# Substitutions in a nanobody against a DUF1840 protein

The target is a DUF1840 domain-containing protein from Burkholderiaceae.

Target sequence: MLVKFHSNATPDVVMLRDLAGYLLGIIGKRIGSRGVILHDEVGTAIDRLETVLKEDERIAYEHGAVYHPLSRTAEPSGMGLQSRALPFLDMLREARRKDADIIWSA

Starting nanobody, numbered sequentially along the chain: QVQLVESGGGLVQAGGSLRLSCAASGSISSIVWMGWYRQAPGKQRELVAAIYLGIYESYGDFVKGRFTISRGNAKNTVYLQMNSLSVEDTAVYYCAALSLRSPTDGKAYWGQGTQVTVSS

Predicted structure:
Amino acid sequence: MLVKFHSNATPDVVMLRDLAGYLLGIIGKRIGSRGVILHDEVGTAIDRLETVLKEDERIAYEHGAVYHPLSRTAEPSGMGLQSRALPFLDMLREARRKDADIIWSA
Amino acid sequence: QVQLVESGGGLVQAGGSLRLSCAASGSISSIVWMGWYRQAPGKQRELVAAIYLGIYESYGDFVKGRFTISRGNAKNTVYLQMNSLSVEDTAVYYCAALSLRSPTDGKAYWGQGTQVTVSS
């Protein structure tokens, strides 16, 4: 099942519901059928997401994990959560720069 | 600070089952995920299963539907149901949690591990 994120700041970002649920949970949102990240929430959302991605990457590096927790399939080294979350993180960064909201629907 | 305590490990015959438990205590409100890693002698620690905010589950490829992670009613406990065990599953199983204590302060916590030994 796919989730679509939309903002006036960027092209749409689409991802699987499992990844969307985790990324939204990190920033304090529940996925539901739809929702919004208000423009004044975006800065904190970026901080929370970057922090979790750094810690996830550090754990994978320190323990040599072949598989990232968000994947149901083994990934090669270097294809961790950070690369899978990058389109969403870029959307947040553009929304912050342009003072825009982000909405999503599943 | 978060403390993680594993239980349920032990000796089991190949083809058997075990259920591991991990209880978190302390500052648990900021945990963003909990999960299980394992480490066999001479091997790197590897992800077995993780559960993210009680919403999303992820598994290592070697699990192949044999293991299931779940969350207890009390939010601070996770379980690993392990079925169809083989000798390759012999390892120390560690509970792990990632806490996001503030937007810029994340920290990983680990339990002391519980031994699972599968005999043929």

All structures and outcomes here are computed predictions, not measurements, and real binding may differ.

## Y52→T, L98→Y and T104→Y

The binder's Y52, in CDR2, touches target Y22, P69 and L70. In CDR3, L98 meets target V52 and E55, and T104 meets target D47. The predicted effect of replacing all three is a far looser hold. No reliable pose emerges to show why, and the start remains the working design.

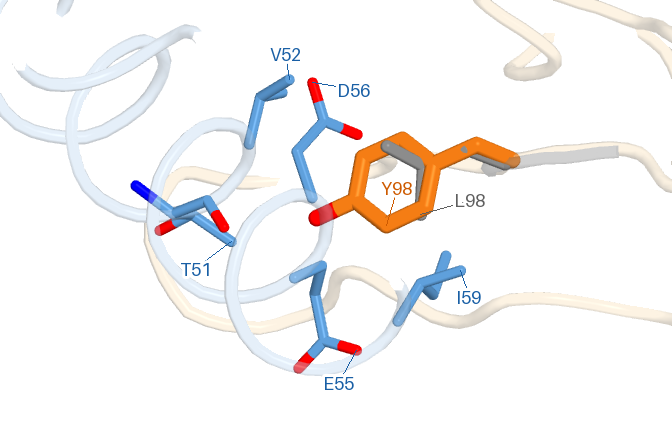
L98→Y overlaid on the earlier pose, with the old side chain gray, the new one orange, and target residues including V52 and E55 blue. Only one of the repeated predictions is pictured each time, with dashes for its possible hydrogen bonds; the text counts only contacts that most of the models share.

## Y59→T and T104→Y

T104→Y returns at the contact with target D47, now paired with a substitution at Y59, which grazes target R72. Together they make the modelled binder much less sticky, with no dependable pose. Suspicion falls on the shared tyrosine, though it is never tested alone.

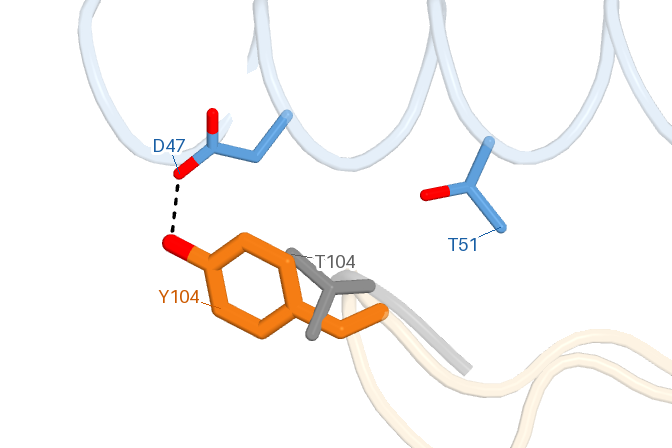
T104→Y beside target D47 and T51.

## W33→R and Y52→I

In CDR1, W33 hydrogen-bonds to target D56 and rests against I59, while binder Y52 lies against target Y22, P69 and L70. If both are replaced, binding is expected to be far worse. The mutant cannot be placed reliably, perhaps because two aromatic contact surfaces disappear at once.

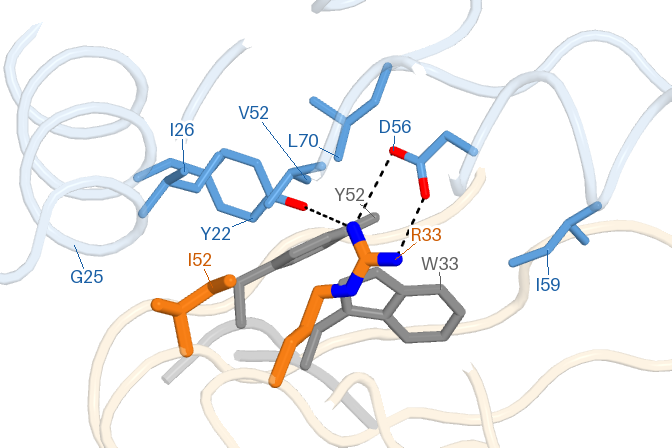
Y52→I and W33→R with target Y22, D56, I59 and L70.

## L98→I and P103→D

L98 touches target V52 and E55. The binder's P103 nestles against target T44 and R48, and its backbone hydrogen-bonds to R48 and T51. This sequence is predicted to bind much more loosely, without a clear pose. Losing proline's rigidity may unsettle those backbone bonds.

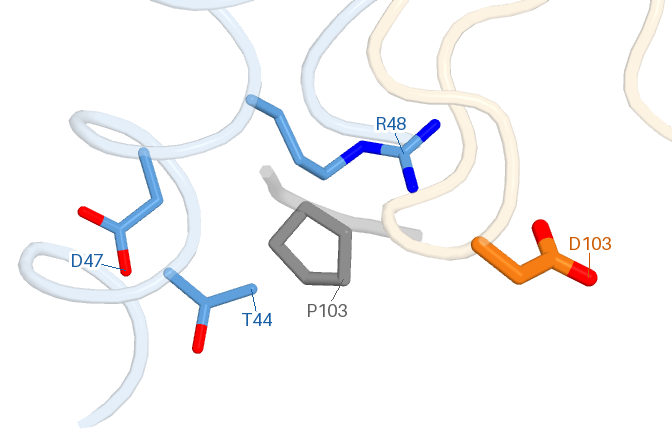
P103→D overlaid on the earlier pose near target T44, D47 and R48.

## S30→N and L53→Q

S30 in CDR1 has no steady partner, and L53 in CDR2 touches target G25. Here's the prediction for this mutant: it binds far better, and becomes the working design.

N30 brushes target R48, Q53 keeps the G25 contact, and binder V32 gains target V52. Glutamine may suit the exposed helix backbone around a glycine, but these modest changes hardly explain so large a gain.

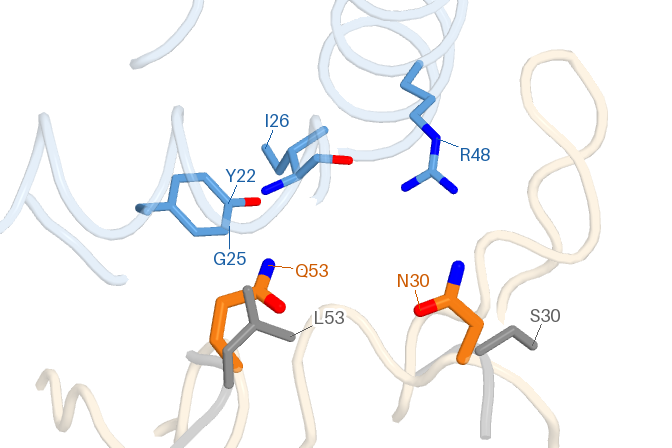
L53→Q and S30→N with target Y22, G25, I26 and R48.

## L100→Y and A108→W

In CDR3, L100 sits among target R48, T51 and V52, and A108 touches target I59. The computed effect of enlarging both is a far looser hold. No trustworthy pose results; the rings may be too bulky to lie along this target helix.

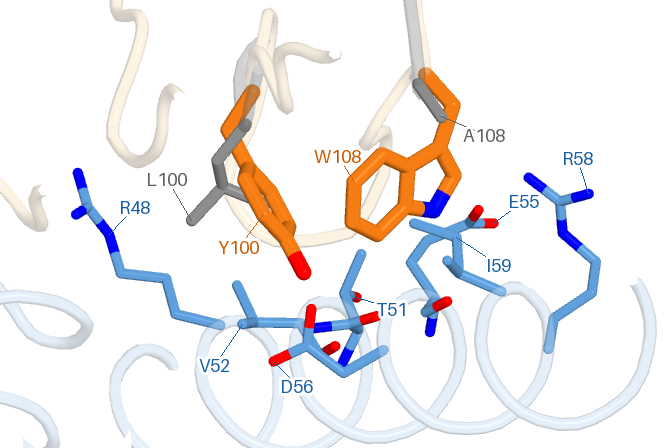
L100→Y and A108→W overlaid on the earlier pose near target R48, T51, V52 and I59.

## V32→R, Q53→L and P103→L

V32 contacts target Y22 and V52, Q53 contacts target G25, and P103 holds target T44, R48 and T51. These substitutions leave the binder far less sticky in the model, with its placement uncertain. Plausible causes include putting a charge at a nonpolar contact, reverting position 53 and losing the proline.

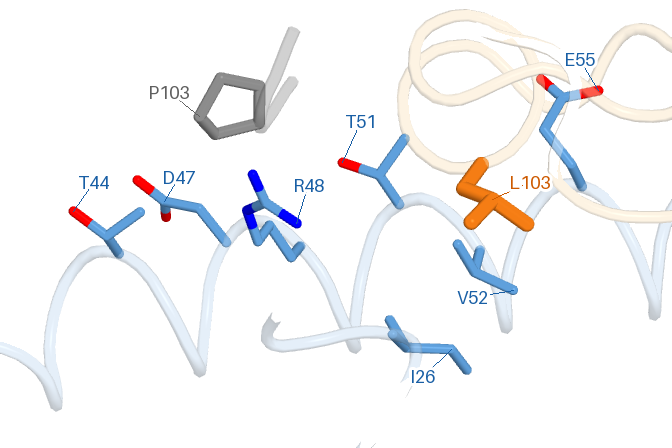
P103→L overlaid on the earlier pose near target T44, R48 and T51.

## V32→F and Y59→W

V32 fits against target Y22 and V52, while Y59 only skims target R72. With both enlarged, the binder is expected to bind much worse. There is no convincing pose, so crowding at position 32 is only a guess.

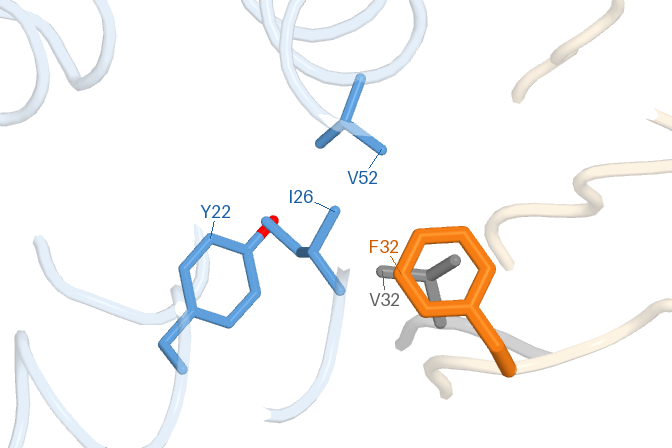
V32→F with target Y22, I26 and V52.

## Y52→L, E57→T and A108→Q

In the working design, Y52 touches target Y22, H68 and P69, E57 has no stable contact, and A108 meets target I59. The new sequence is predicted to bind more tightly, and all three substitutions carry forward.

L52 lies against target Y22, P69 and L70, while T57 stays unengaged. Q108 keeps target I59 and hydrogen-bonds to both the side chain and backbone of E55. Elsewhere, binder R45 gains a hydrogen bond to target H63, and Q53 reaches target Y22. The E55 bonds plausibly help, though their contribution is not isolated.

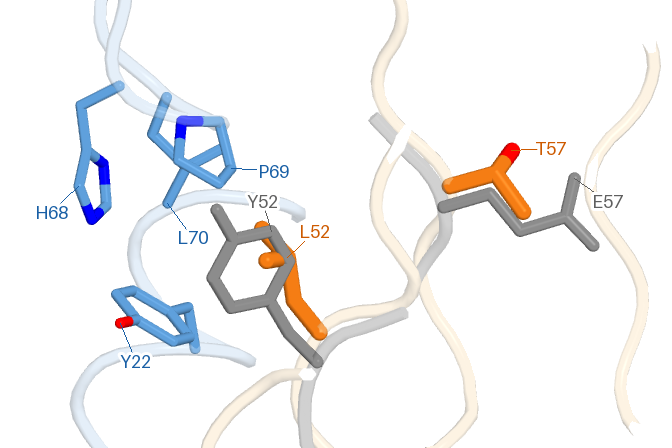
Y52→L and E57→T with target Y22, H68, P69 and L70.

## L98→R and P103→V

L98 covers target V52 and E55, and P103 meets the same target helix at T44, R48 and T51. The model's verdict on this mutant is far worse binding, with no settled pose. Any attraction between arginine and target E55 apparently cannot offset losing the leucine and proline.

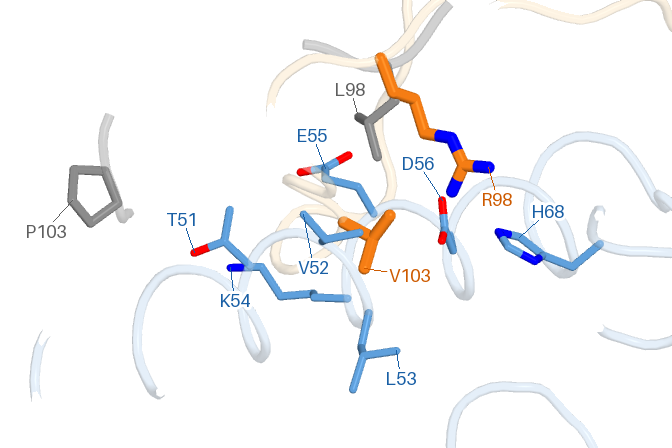
P103→V and L98→R overlaid on the earlier pose near target T51, V52, E55 and D56.

## Q53→G and S58→V

Q53 touches target Y22 and G25, while S58 rests on target P69 and hydrogen-bonds to its backbone. The expected effect on the binder's hold: looser.

G53 only grazes target Y22, and V58 still touches P69 but lacks the hydroxyl for that bond. Binder Y37 gains target V66, while R45 loses its bond to target H63. Lost packing and hydrogen bonding probably both contribute.

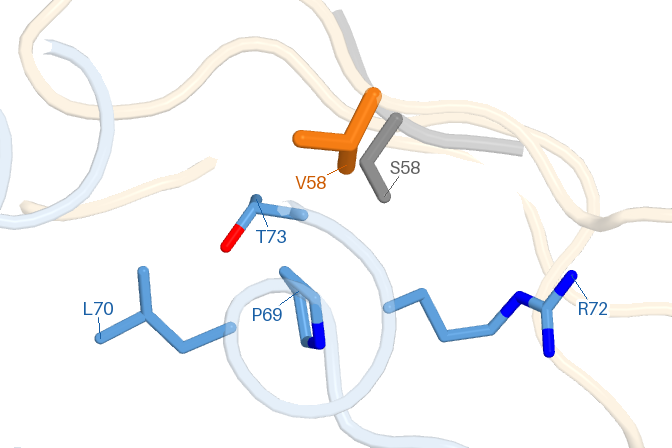
S58→V with target P69, L70, R72 and T73.

## Q53→H and G106→A

Q53 sits against target Y22 and G25, and G106 in CDR3 skims target T51 and E55. This pair makes the modelled binder stickier, and the mutant becomes the working design.

H53 keeps both contacts, adds target I26 and hydrogen-bonds to the backbone of Y22. A106 settles against target E55. The ring and methyl group may fill spare room, outweighing three losses: binder Q44 on target G64, L98 on target V52, and Q108's bond to the target E55 backbone.

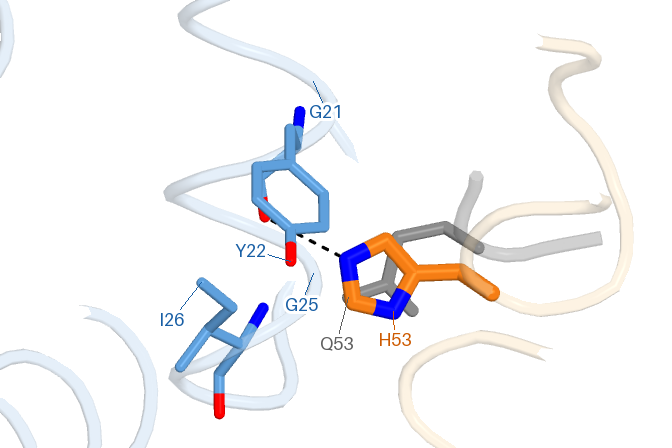
Q53→H with target G21, Y22, G25 and I26.

## Y56→T and Q108→Y

Y56 touches target G21, while Q108 hydrogen-bonds to target E55 and leans on I59. If both are changed, predicted binding is far worse.

T56 scarcely reaches target D18, and Y108 keeps I59 without the E55 bond. Although binder Y37 gains target Y67, V32 loses target V52 and W33 loses target D56 and I59. This suggests a disturbance spreading across the interface.

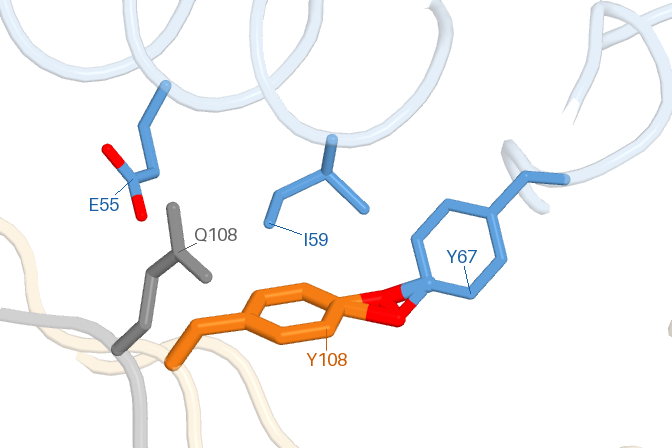
Q108→Y with target E55, I59 and Y67.

## N30→W, Y56→M and A106→Q

N30 brushes target R48, Y56 covers target G21, and A106 meets target E55. The resulting sequence is computed to bind much more loosely. With no reliable pose, added bulk at 30 or 106 and the lost ring at 56 all remain suspects.

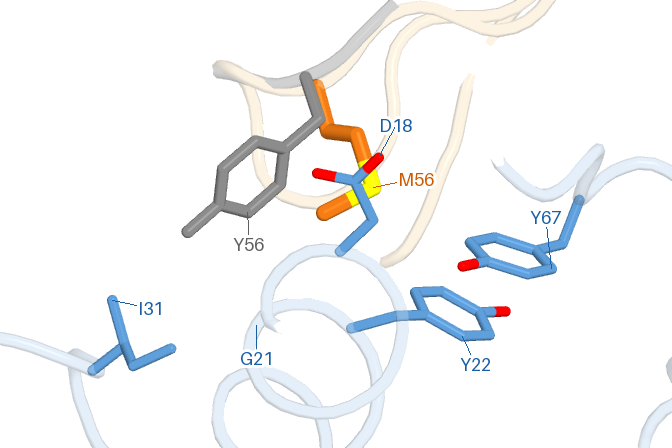
Y56→M overlaid on the earlier pose near target D18, G21 and Y22.

## P103→R and D105→Y

P103 engages target T44, R48 and T51, whereas D105 only grazes T51. Here's how this mutant fares in the prediction: it binds worse.

R103 forms a salt bridge with target D47, hydrogen-bonds to T44 and keeps the T51 bond. Y105 remains marginal, and binder Y37 and R45 gain target Y67. However, the backbone bond to target R48 disappears, as does binder T104's contact with D47. Proline's fit seems to be worth more than the new charge pair.

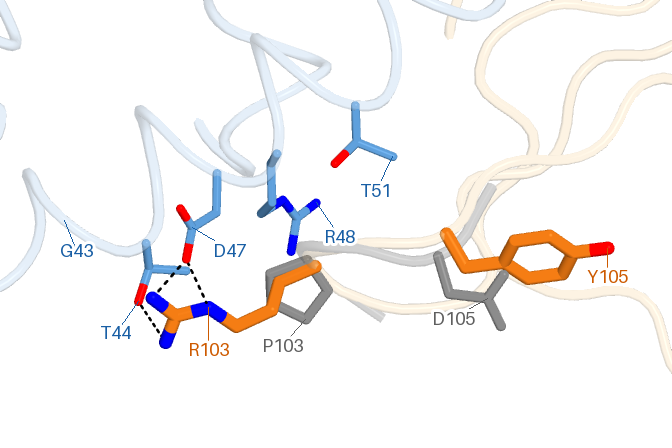
P103→R and D105→Y with target T44, D47, R48 and T51.

## P103→W and A106→N

P103 lies against target T44 and R48, with A106 farther along that helix at target E55. The modelled effect of these substitutions is a far looser grip. No clear pose emerges, possibly because larger side chains keep CDR3 off the helix.

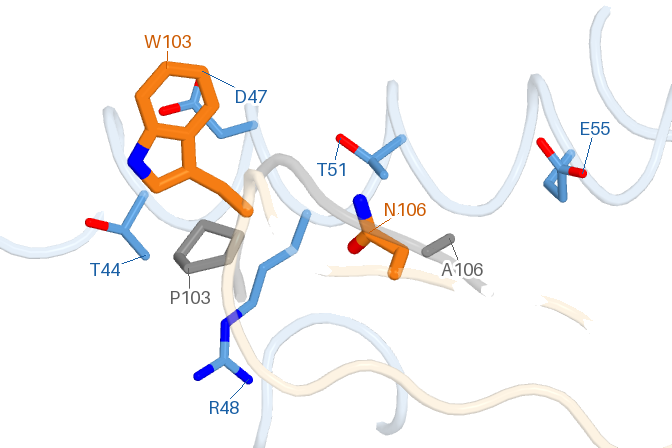
P103→W and A106→N overlaid on the earlier pose near target T44, R48 and E55.

## W33→R and D105→E

W33 hydrogen-bonds to target D56 and touches I59 and V66, while D105 skims target T51. The pair is predicted to make the binder far less sticky.

R33 forms a salt bridge with target D56 and a hydrogen bond to Y22, and E105 stays peripheral. But the pose shifts: despite some new contacts elsewhere, V32 loses target Y22 and V52, and Q108 loses its bond to the target E55 side chain. Arginine probably cannot replace tryptophan's broad nonpolar face.

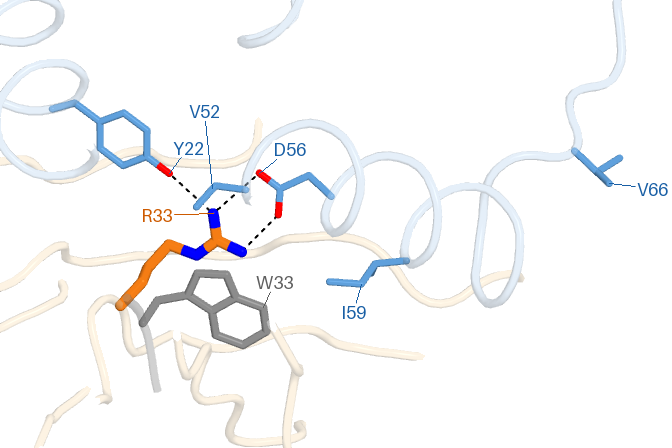
W33→R with target Y22, D56, I59 and V66.

## S58→Y, T104→Q and A106→E

S58 now hydrogen-bonds to the target backbone at V66 and H68. T104 touches target D47, and A106 touches target E55. With all three enlarged, binding is expected to be far worse, and the pose is uncertain. Tyrosine may crowd the target loop, and glutamate may repel E55.

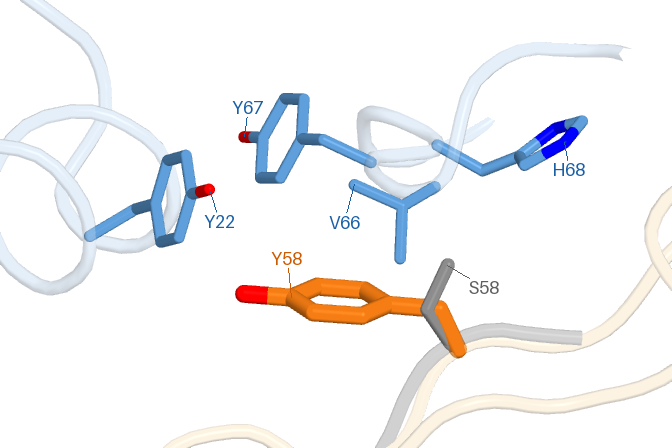
S58→Y overlaid on the earlier pose near target Y22, V66, Y67 and H68.

## S30→N, Y52→L, L53→H, E57→T, G106→A and A108→Q together

The best design in the series carries these six substitutions. It has a confidently modelled interface and is predicted to bind far better than the start.

Final sequence: QVQLVESGGGLVQAGGSLRLSCAASGSISNIVWMGWYRQAPGKQRELVAAILHGIYTSYGDFVKGRFTISRGNAKNTVYLQMNSLSVEDTAVYYCAALSLRSPTDAKQYWGQGTQVTVSS

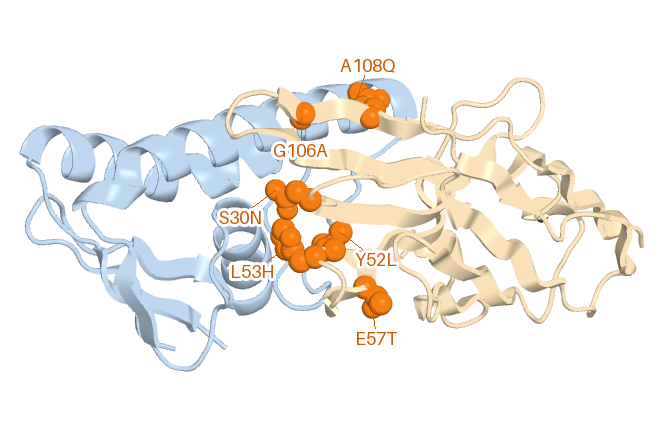
The final complex, with the target pale blue, the binder pale orange and side chains that differ from the start as orange spheres.

## What this target wants from a binder

Every mutant combines substitutions, so preferences at single positions are inferences.

Along the target helix from T44 to I59, the predictions favor a close-fitting CDR3. That means proline at binder position 103, with its backbone hydrogen bonds, leucines at 98 and 100 for packing, and compact residues at 104 and 106. Glutamine suits 108, where it can bond to target E55 while touching I59.

In CDR1, they favor a small nonpolar V32 against target Y22 and V52, and W33 for both bonding to target D56 and covering I59 and V66. In CDR2, L52, H53 and Y56 cover the target between G21 and I26, with histidine adding a backbone bond, while the small hydroxyl side chain of S58 bonds to the target loop. Framework residues Y37, R45, L47 and W110 complete the interface around target H63 to V66, but are never varied.

The predictions argue against bulky replacements at the snug CDR3 positions, losing the serine at 58, and trading W33 or P103 for arginine, even when doing so creates a salt bridge.